# Side-chain changes in a minibinder against an Amycolatopsis anti-sigma factor antagonist

A phenylalanine in a loop was the only aromatic residue of the binding site, which otherwise mixed acidic loop residues, leucines and the largely polar faces of helices. The site belonged to an anti-sigma factor antagonist from an unclassified Amycolatopsis, possibly one domain of the full protein, and the binder was an 86-residue helical miniprotein.

Target sequence: MSSNEPPEPPPLVIPDEQPALQCSVSRRGSAVVVAVADELDLLTVPEFSRTLTAIQAAAAGPVVLDLTAVTFLDSSGINAIVRASRDADDNPTRLRVVADGPTVLKTIQLAGAHELITLVPTVDDALALP

Starting binder: MKKKKKKIRELNKEIYYTLLQILDVGGEPYAEFAKKLEKAYQKGTLTKEKVEELIEEYKVNPEIRKLTYELYKLSEEFEKLLKEIQ

This is the structural model for those sequences.
């Protein structure tokens, strides 16, 4: 239940007819890997948040958010990732975020979010965490 | 309406690419400057007065100043279009 305390302002939202999130979900051992592609931004974040919340609620082990195929990320996406990290039972290492591209990493840095999430460069690194 | 939604997304992308360009040109000394610009954009408070206040506070060089005014114009257009579809 991720109902406690997202102090961040709501993301910018454009009404209706939002483009579809490019997302795939797979299982690697006890972990669930959520791979997002293309844009994670003001238009795709609502579907992303619902999807990730449902996955986190059903998962028996860690959830790995793989952003390596994301081509554009804005503050809406970052805020959603930060909220999902906090909602993971106050255990920030349960959600493990994978990013290695300079644009995505710089946007995470711009938002100051790198200290608020568990960030590693590869899915294999995320799976190796205790 | 569909054309305006597409333009809003394009402006949002241009705004973020401009913010990242400010970081690329300025480097670490301008990280907090860029963060303050981004937060003002998010809140809809990136006014000309705010931009000029930040430019003076951080003593930005001419290249960063030019990029910052470009960002302001993009943000102004974004806010106008956003109000039209709300």
């Amino acid at each position: 239940m991720s109902s406690n305390e997202p102090p961040e302002p709501p993301p910018l939202v454009i009404p209706d007819e939002q483009p579809a999130l490019q997302c795939s979900v797979s299982r690697r051992g006890s972990a669930v890997v959520v791979a997002v592609a293309d844009e994670l931004d003001l238009l795709t974040v609502p579907e992303f948040s619902r999807t990730l919340t449902a996955i986190q609620a059903a998962a028996a082990g860690p959830v790995v958010l793989d952003l390596t195929a994301v081509t554009f990320l804005d503050s809406s996406g970052i805020n959603a990732i930060v909220r999902a990290s906090r909602d993971a039972d106050d255990n920030p290492t349960r959600l493990r975020v994978v990013a290695d591209g300079p644009t995505v990493l710089k946007t995470i840095q711009l938002a100051g979010a790198h200290e608020l999430i568990t960030l590693v460069p590869t899915v294999d690194d995320a799976l190796a965490l205790p | 309406m569909k054309k305006k939604k597409k333009k809003i997304r394009e402006l949002n992308k241009e705004i973020y690419y401009t913010l990242l360009q400010i970081l690329d040109v300025g480097g670490e000394p301008y990280a907090e400057f860029a963060k303050k610009l981004e937060k003002a954009y998010q809140k809809g408070t990136l006014t000309k007065e705010k931009v000029e206040e930040l430019i003076e506070e951080y003593k930005v060089n001419p290249e960063i100043r030019k990029l910052t005014y470009e960002l302001y114009k993009l943000s102004e257009e974004f806010e106008k279009l956003l109000k039209e579809i709300q």

Every structure, and every gain, loss or tie described here, was estimated by computation rather than measured.

The binder's first helix ran from the target's acidic Glu39 and Asp41, past Phe72, to Lys106 and Leu110, while its second helix lay beside the target's Ser75 and Leu110. Each trial altered the current lead, initially the starting binder, and was compared with it. All changes refer to binder residues.

## Trial 1: p.Lys13Ala/p.Leu23Trp

This pair of first-helix changes was predicted to weaken binding severely, and no reliable complex emerged. Lys13 had formed a salt bridge with the target's Glu39 and rested against Phe72, while Leu23 had met the target's Leu110. Lost charge, added bulk or both could have been responsible.

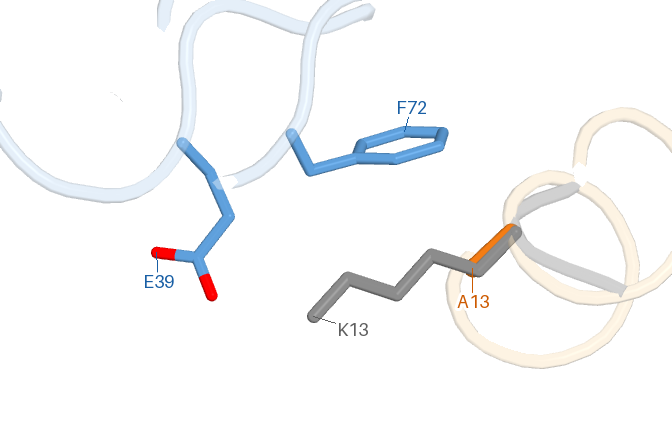
The p.Lys13Ala change, overlaid on the earlier pose beside Glu39 and Phe72, with the old side chain gray, the new one orange and target residues blue. Dashes in these pictures mark polar contacts in a single prediction; the text counts only contacts that most of the models share.

## Trial 2: p.Arg9Asn/p.Gln42Met

The predicted effect of these changes was strongly negative, leaving the binder's position uncertain. Arg9, in the first helix, had paired with the target's Asp41 and lain against Pro19, Glu39 and Leu43. Gln42, in the second, had hydrogen-bonded to the target's Ser75. Asparagine lacks arginine's reach and charge, and methionine is a poor hydrogen-bonding partner.

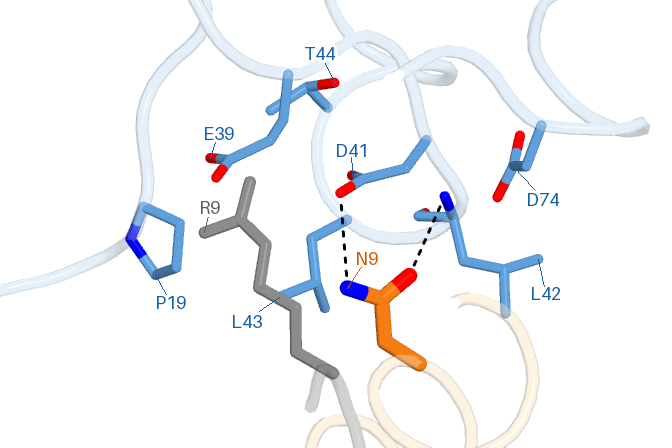
The p.Arg9Asn change near the target's Pro19, Glu39, Asp41 and Leu43.

## Trial 3: p.Met1Ser

Serine at the binder's N-terminus came out behind in the prediction. Neither residue made lasting contact with the target, so the interface offered no explanation.

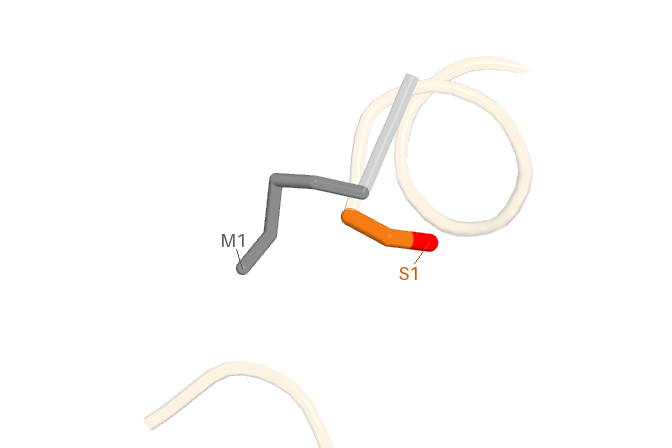
The p.Met1Ser change, with no target residue close enough to show.

## Trial 4: p.Arg9Phe/p.Lys13Leu

These replacements were expected to hurt binding badly, and the binder could not be placed with confidence. Hydrophobic side chains cannot form the salt bridges that Arg9 and Lys13 had made with the target's Asp41 and Glu39, and may have left those carboxylates without partners.

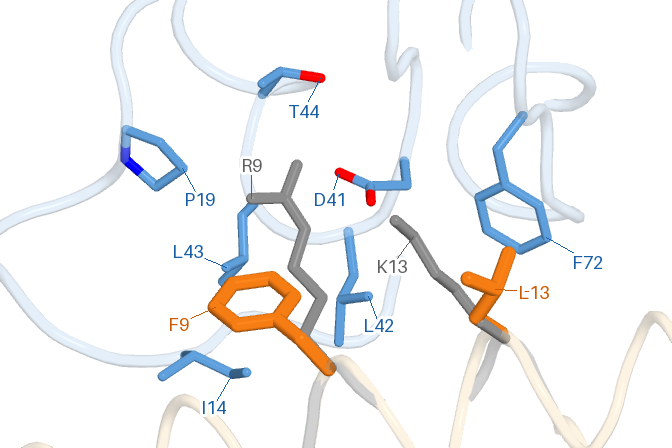
The p.Arg9Phe/p.Lys13Leu changes, overlaid on the earlier pose near the target's Asp41, Leu43 and Phe72.

## Trial 5: p.Ala31Thr/p.Glu38His

This second-helix pair was predicted to boost binding and became the current lead. Thr31 grazed the target's Gln109, where alanine had made no lasting contact. His38 gave up glutamate's hydrogen bond to the target's Ser75 but lay against Ala111 as well as Leu110. The binder's Lys35 also reached Leu110, while Gln42 lost its bond to Ser75. A ring may have suited this nonpolar patch better than a carboxylate, although neither change was tested alone.

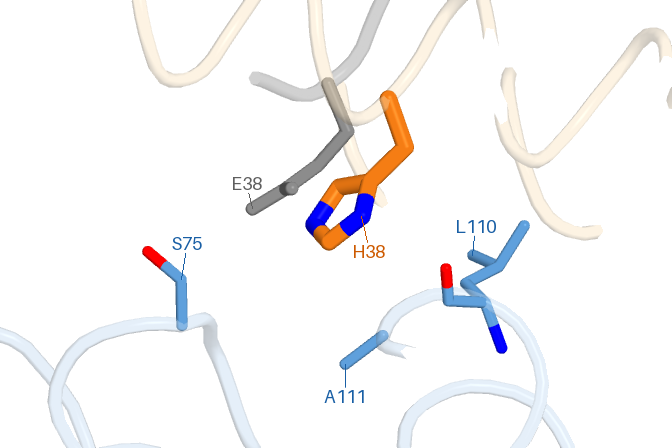
The p.Glu38His change beside the target's Ser75, Leu110 and Ala111.

## Trial 6: p.Ile15Val/p.Lys35Gln

These changes came out ahead in the prediction, and both were carried forward. Position 15, in the first helix, had no steady contact before or after. In the second helix, Gln35 kept lysine's contact with the target's Leu110 and added a hydrogen bond to the backbone of Gln109. That bond was a plausible source of the gain, though an indirect contribution from Val15 remained possible.

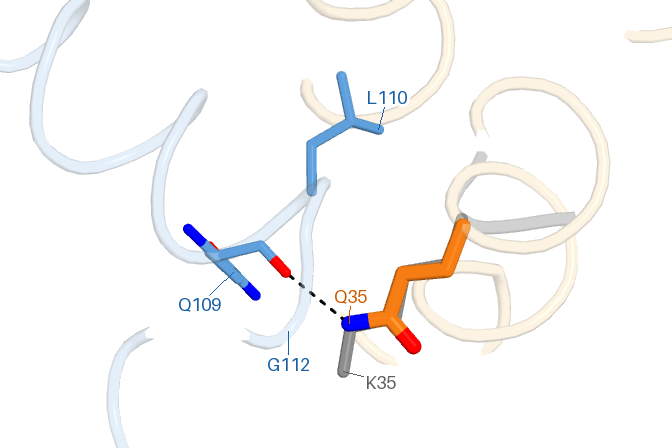
The p.Lys35Gln change beside the target's Gln109, Leu110 and Gly112.

## Trial 7: p.Arg9Lys/p.Lys13His

Together, these changes were predicted to diminish binding sharply. Lys9 retained only the contact with the target's Leu43. His13 stayed against the target's Glu39 and Phe72 and hydrogen-bonded to Asp41, but both original salt bridges were gone. A positive charge at position 9 was apparently insufficient in this combination.

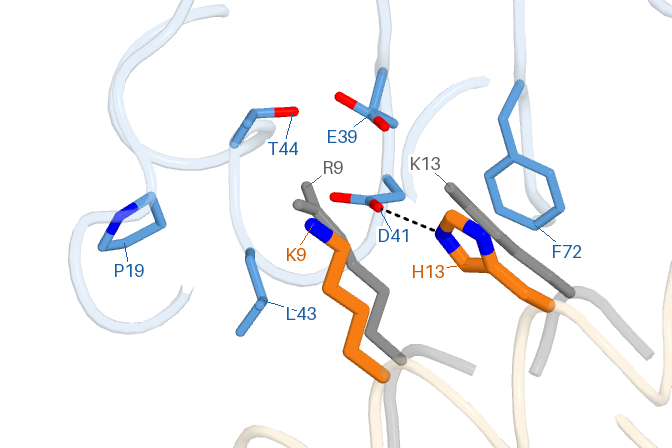
The p.Arg9Lys/p.Lys13His changes near the target's Glu39, Asp41, Leu43 and Phe72.

## Trial 8: p.Met1Ser

Applied to the current lead, this change was predicted to be neutral and was not retained. The terminus again made no lasting contact, which argued against reading its earlier result as an interface requirement.

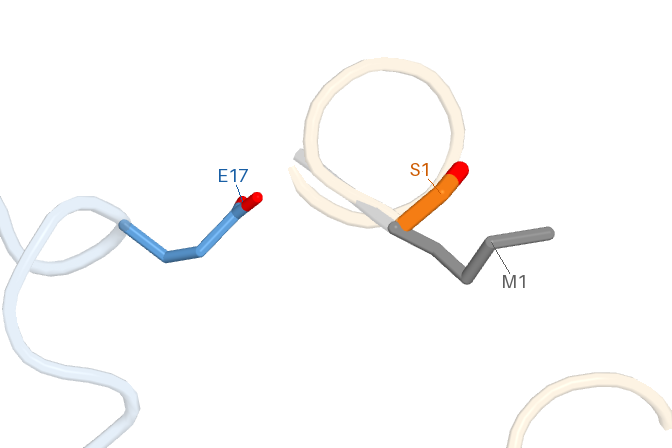
The p.Met1Ser change near the target's Glu17.

## Trial 9: p.Arg9Asn/p.Tyr16Val

This variant fell far behind in the prediction and yielded no dependable binding arrangement. Tyr16, midway along the first helix, had nestled among the target's Phe72, Asp74, Thr107 and Leu110, hydrogen-bonding to both the side chain and backbone of Ser75. Valine offers neither the ring nor the hydroxyl, but its effect could not be separated from the loss of Arg9.

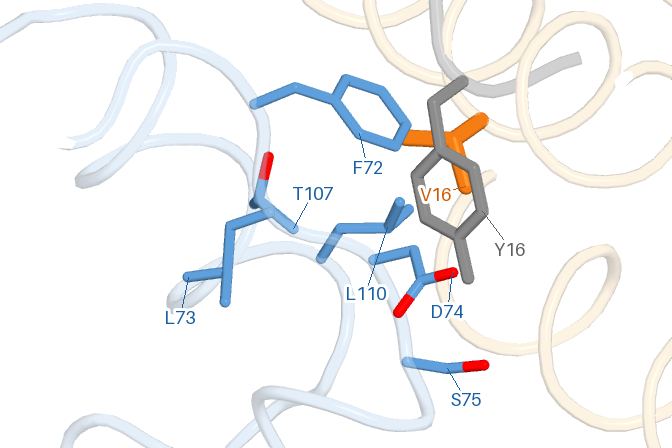
The p.Tyr16Val change among the target's Phe72, Asp74, Ser75, Thr107 and Leu110.

## Trial 10: p.Lys2Val

Valine near the start of the first helix left predicted binding essentially unchanged and was not adopted. Both side chains touched the target's Asp16, suggesting that this peripheral contact did not need a charge.

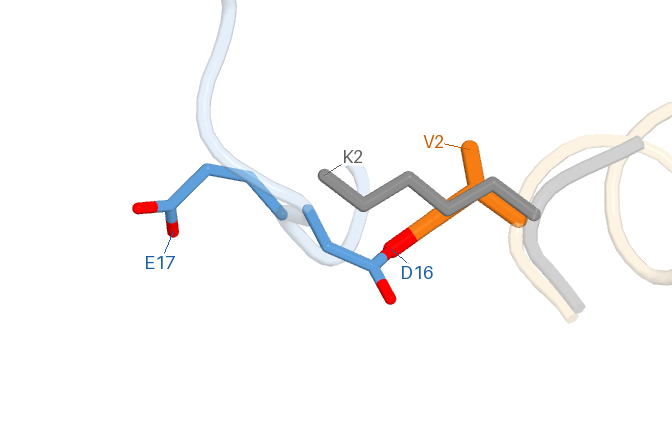
The p.Lys2Val change near the target's Asp16 and Glu17.

## Trial 11: p.Arg9Gln/p.Gln35Asp

The predicted effect was large and negative, and the binder adopted a different pose. Gln9 had no steady contact, while Asp35 left the target's Gln109 and Leu110 and merely brushed Cys23, Ser24 and Val25. Glutamine cannot form a salt bridge, and aspartate cannot donate a hydrogen bond to a backbone carbonyl, so both ends of the interface may have loosened.

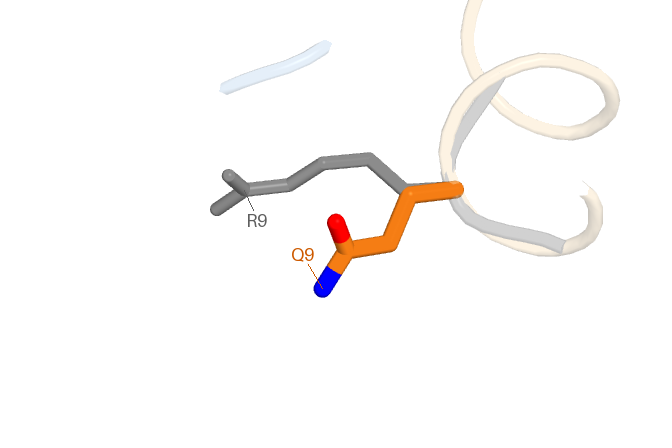
The p.Arg9Gln change, with the old binder overlaid on the new pose and no target residue close enough to show.

## Trial 12: p.Lys5Asn

This first-helix change drew level with the current lead in the prediction and was set aside. Asn5 rested against the target's Leu43, which lysine had only skimmed. Elsewhere, the binder's Leu20 gained contact with the target's Leu110 as Tyr16 lost it, with no evident net benefit.

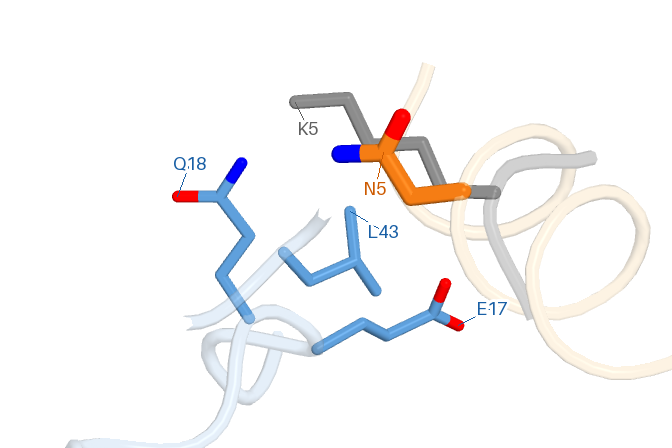
The p.Lys5Asn change near the target's Glu17, Gln18 and Leu43.

## Trial 13: p.Arg9Lys/p.Tyr17Met

These first-helix changes were predicted to weaken binding greatly. Lys9 still met the target's Leu43 but formed its salt bridge with Glu39 instead of Asp41. Met17 only grazed the target's Phe72, against which tyrosine had rested. Either the redirected charge or the missing ring could have mattered.

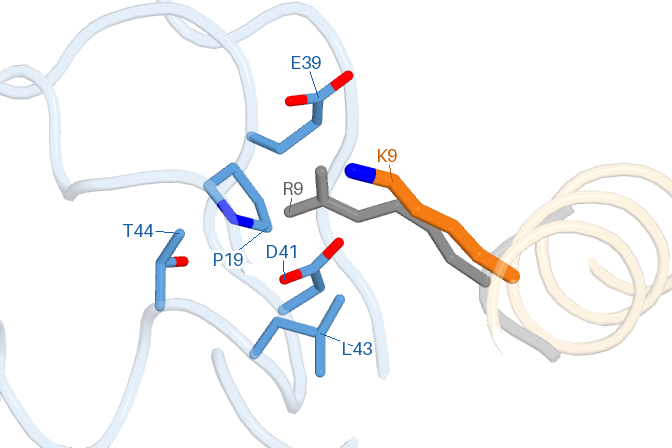
The p.Arg9Lys change near the target's Glu39, Asp41 and Leu43.

## Trial 14: p.Asn12Met/p.Thr31Ala

This pair was expected to hurt binding substantially. In the first helix, Met12 touched the target's Asp41, Leu42 and Phe72 but lacked asparagine's hydrogen bond to Asp74. Restoring Ala31 removed a contact with the target's Gln109, and the binder's Tyr17 parted from Phe72. Neither methionine's wider contact nor a new salt bridge from Arg9 to the target's Glu39 appeared to compensate.

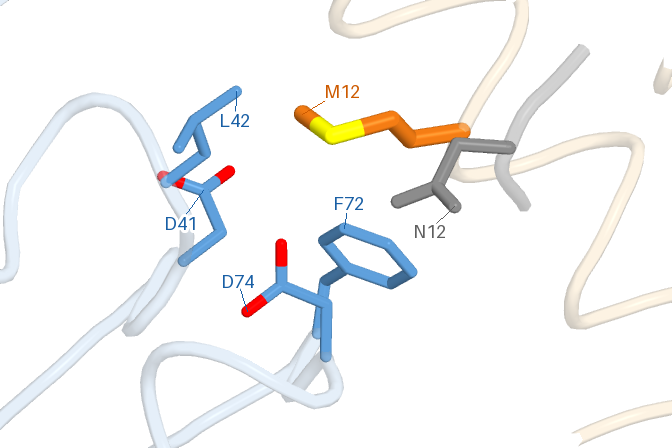
The p.Asn12Met change among the target's Asp41, Leu42, Phe72 and Asp74.

## Trial 15: p.Arg9Tyr

Tyrosine at position 9 was predicted to diminish binding. It touched the target's Asp41 and Leu43 but replaced the salt bridge to Asp41 with a hydrogen bond and no longer reached Pro19 or Glu39. The binder's Lys13 also lost its close packing against Glu39. As the change stood alone, it directly supported a preference for arginine, probably for its combination of charge and reach.

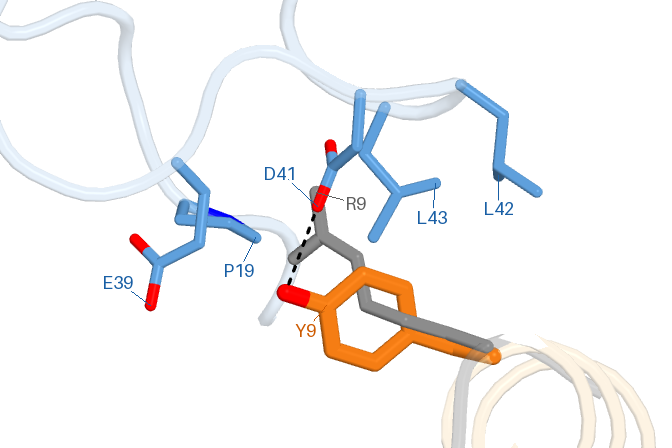
The p.Arg9Tyr change near the target's Glu39, Asp41 and Leu43, with the old binder overlaid on the new pose.

## Trial 16: p.Leu20His

Histidine at this first-helix position was predicted to strengthen binding, and the variant became the current lead. It preserved leucine's contacts with the target's Thr103 and Lys106 and added a hydrogen bond to Thr107. The binder's Leu23 also reached Lys106, and His38 bonded to the backbone of the target's Leu110. A polar ring seemingly suited these threonines, providing both surface contact and a partner for a hydroxyl.

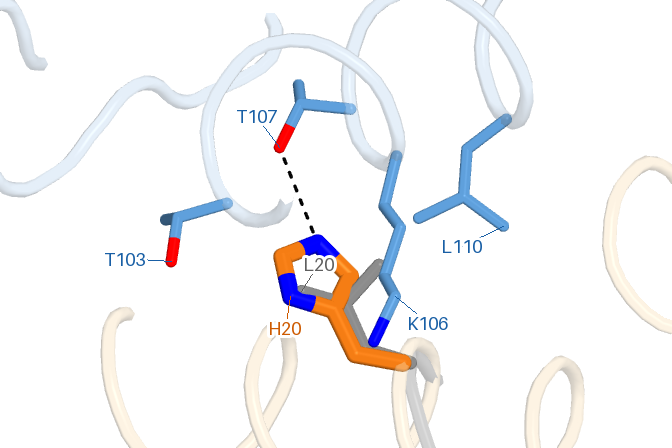
The p.Leu20His change beside the target's Thr103, Lys106, Thr107 and Leu110.

## Trial 17: p.Tyr16Trp/p.Gln35Ser

This combination came out far behind in the prediction. Trp16 occupied tyrosine's site but made no hydrogen bonds to the target's Ser75. Ser35 bonded to the backbone of the target's Leu110 instead of Gln109 and lost glutamine's packing. The binder's Leu19, Leu23 and Thr31 lost contact with the target's Leu110, Lys106 and Gln109, respectively, suggesting that the larger ring, the shorter side chain or both had disturbed the fit.

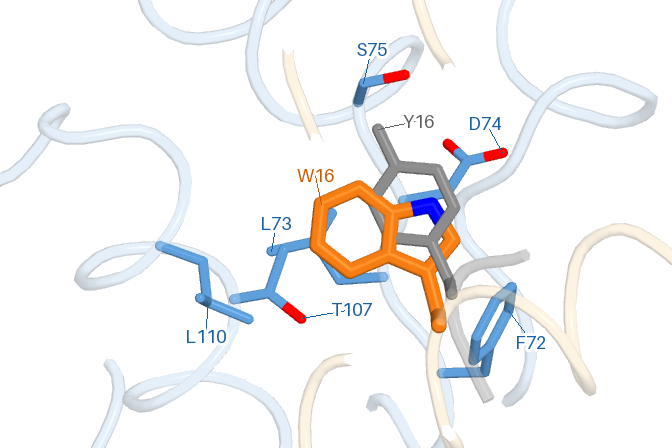
The p.Tyr16Trp change among the target's Phe72, Asp74, Ser75, Thr107 and Leu110.

## Trial 18: p.Arg65Lys

The predicted effect of this fourth-helix change was negligible, and it was not kept. It preserved the charge at a position where neither residue engaged the target.

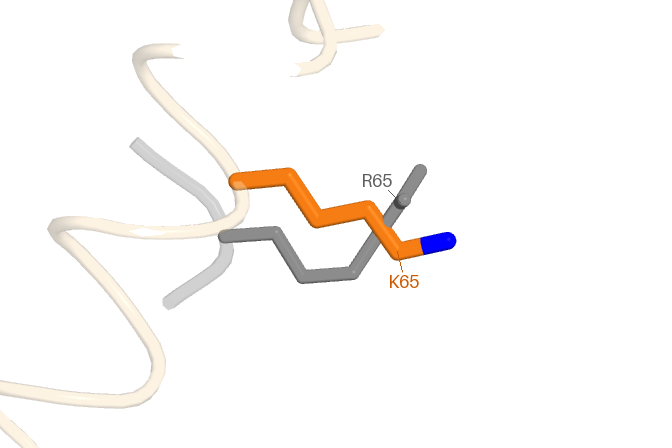
The p.Arg65Lys change, with no target residue close enough to show.

## Trial 19: p.Lys13Ala/p.Leu23Tyr

These changes were predicted to weaken binding drastically, with no trustworthy complex obtained. Leu23 had fitted against the target's Lys106, Gln109 and Leu110, where an aromatic ring might have been too large. As in trial 1, however, alanine at position 13 also removed the salt bridge to the target's Glu39, so the cause stayed unresolved.

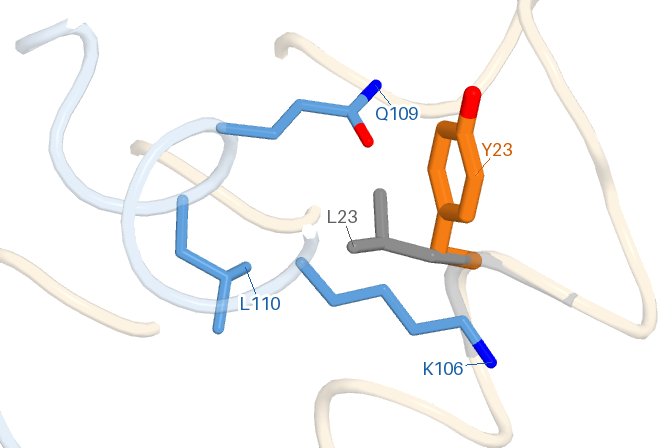
The p.Leu23Tyr change, overlaid on the earlier pose beside the target's Lys106, Gln109 and Leu110.

## The final design

The best design came from trial 16 and carried p.Ile15Val/p.Leu20His/p.Ala31Thr/p.Lys35Gln/p.Glu38His. It came out far ahead of the starting binder in the prediction, with a confidently modelled interface.

Final binder: MKKKKKKIRELNKEVYYTLHQILDVGGEPYTEFAQKLHKAYQKGTLTKEKVEELIEEYKVNPEIRKLTYELYKLSEEFEKLLKEIQ

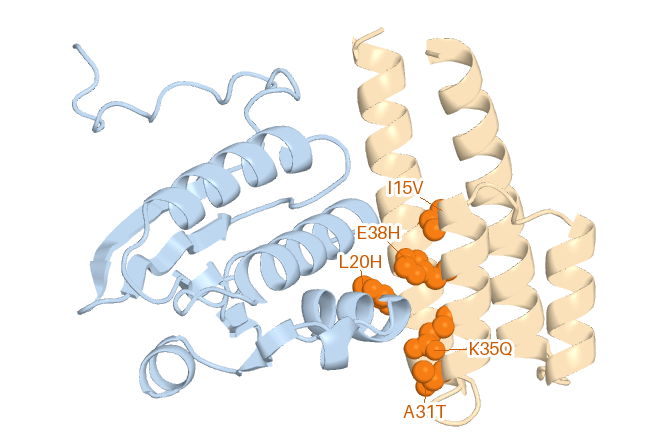
The whole final complex, with the target pale blue, the binder pale orange and side chains differing from the start as orange spheres.

## What the target wanted from a binder

At the target's acidic loop, the predictions favored the binder's Arg9 opposite Asp41 and Lys13 opposite Glu39. Every variant replacing either fared worse, although only p.Arg9Tyr isolated a change. In the centre, they favored designs retaining Asn12 to hydrogen-bond with the target's Asp74, and Tyr16 to place a ring beside Phe72 and a hydroxyl at Ser75. Evidence for both came from paired changes.

Along the target's stretch from Thr103 to Ala111, the predictions favored side chains that combined packing with hydrogen bonding. His20, opposite the target's Thr107, was the one gain attributable to a single change. Thr31 and Gln35 bonded to the target's Gln109, and His38 to the backbone of Leu110. The binder's Leu19 and Leu23 supplied nonpolar cover for Leu110, and its Asp24 paired with the target's Lys106, though positions 19 and 24 were never varied.

The predictions argued against giving up the salt bridges at the acidic loop or trading central hydrogen bonds for hydrophobic contact. More tentatively, they disfavored aromatic residues at binder position 23, methionine at 17, and short or acidic residues at 35. The changes tried at positions 1, 2, 5 and 65 offered no predicted gain.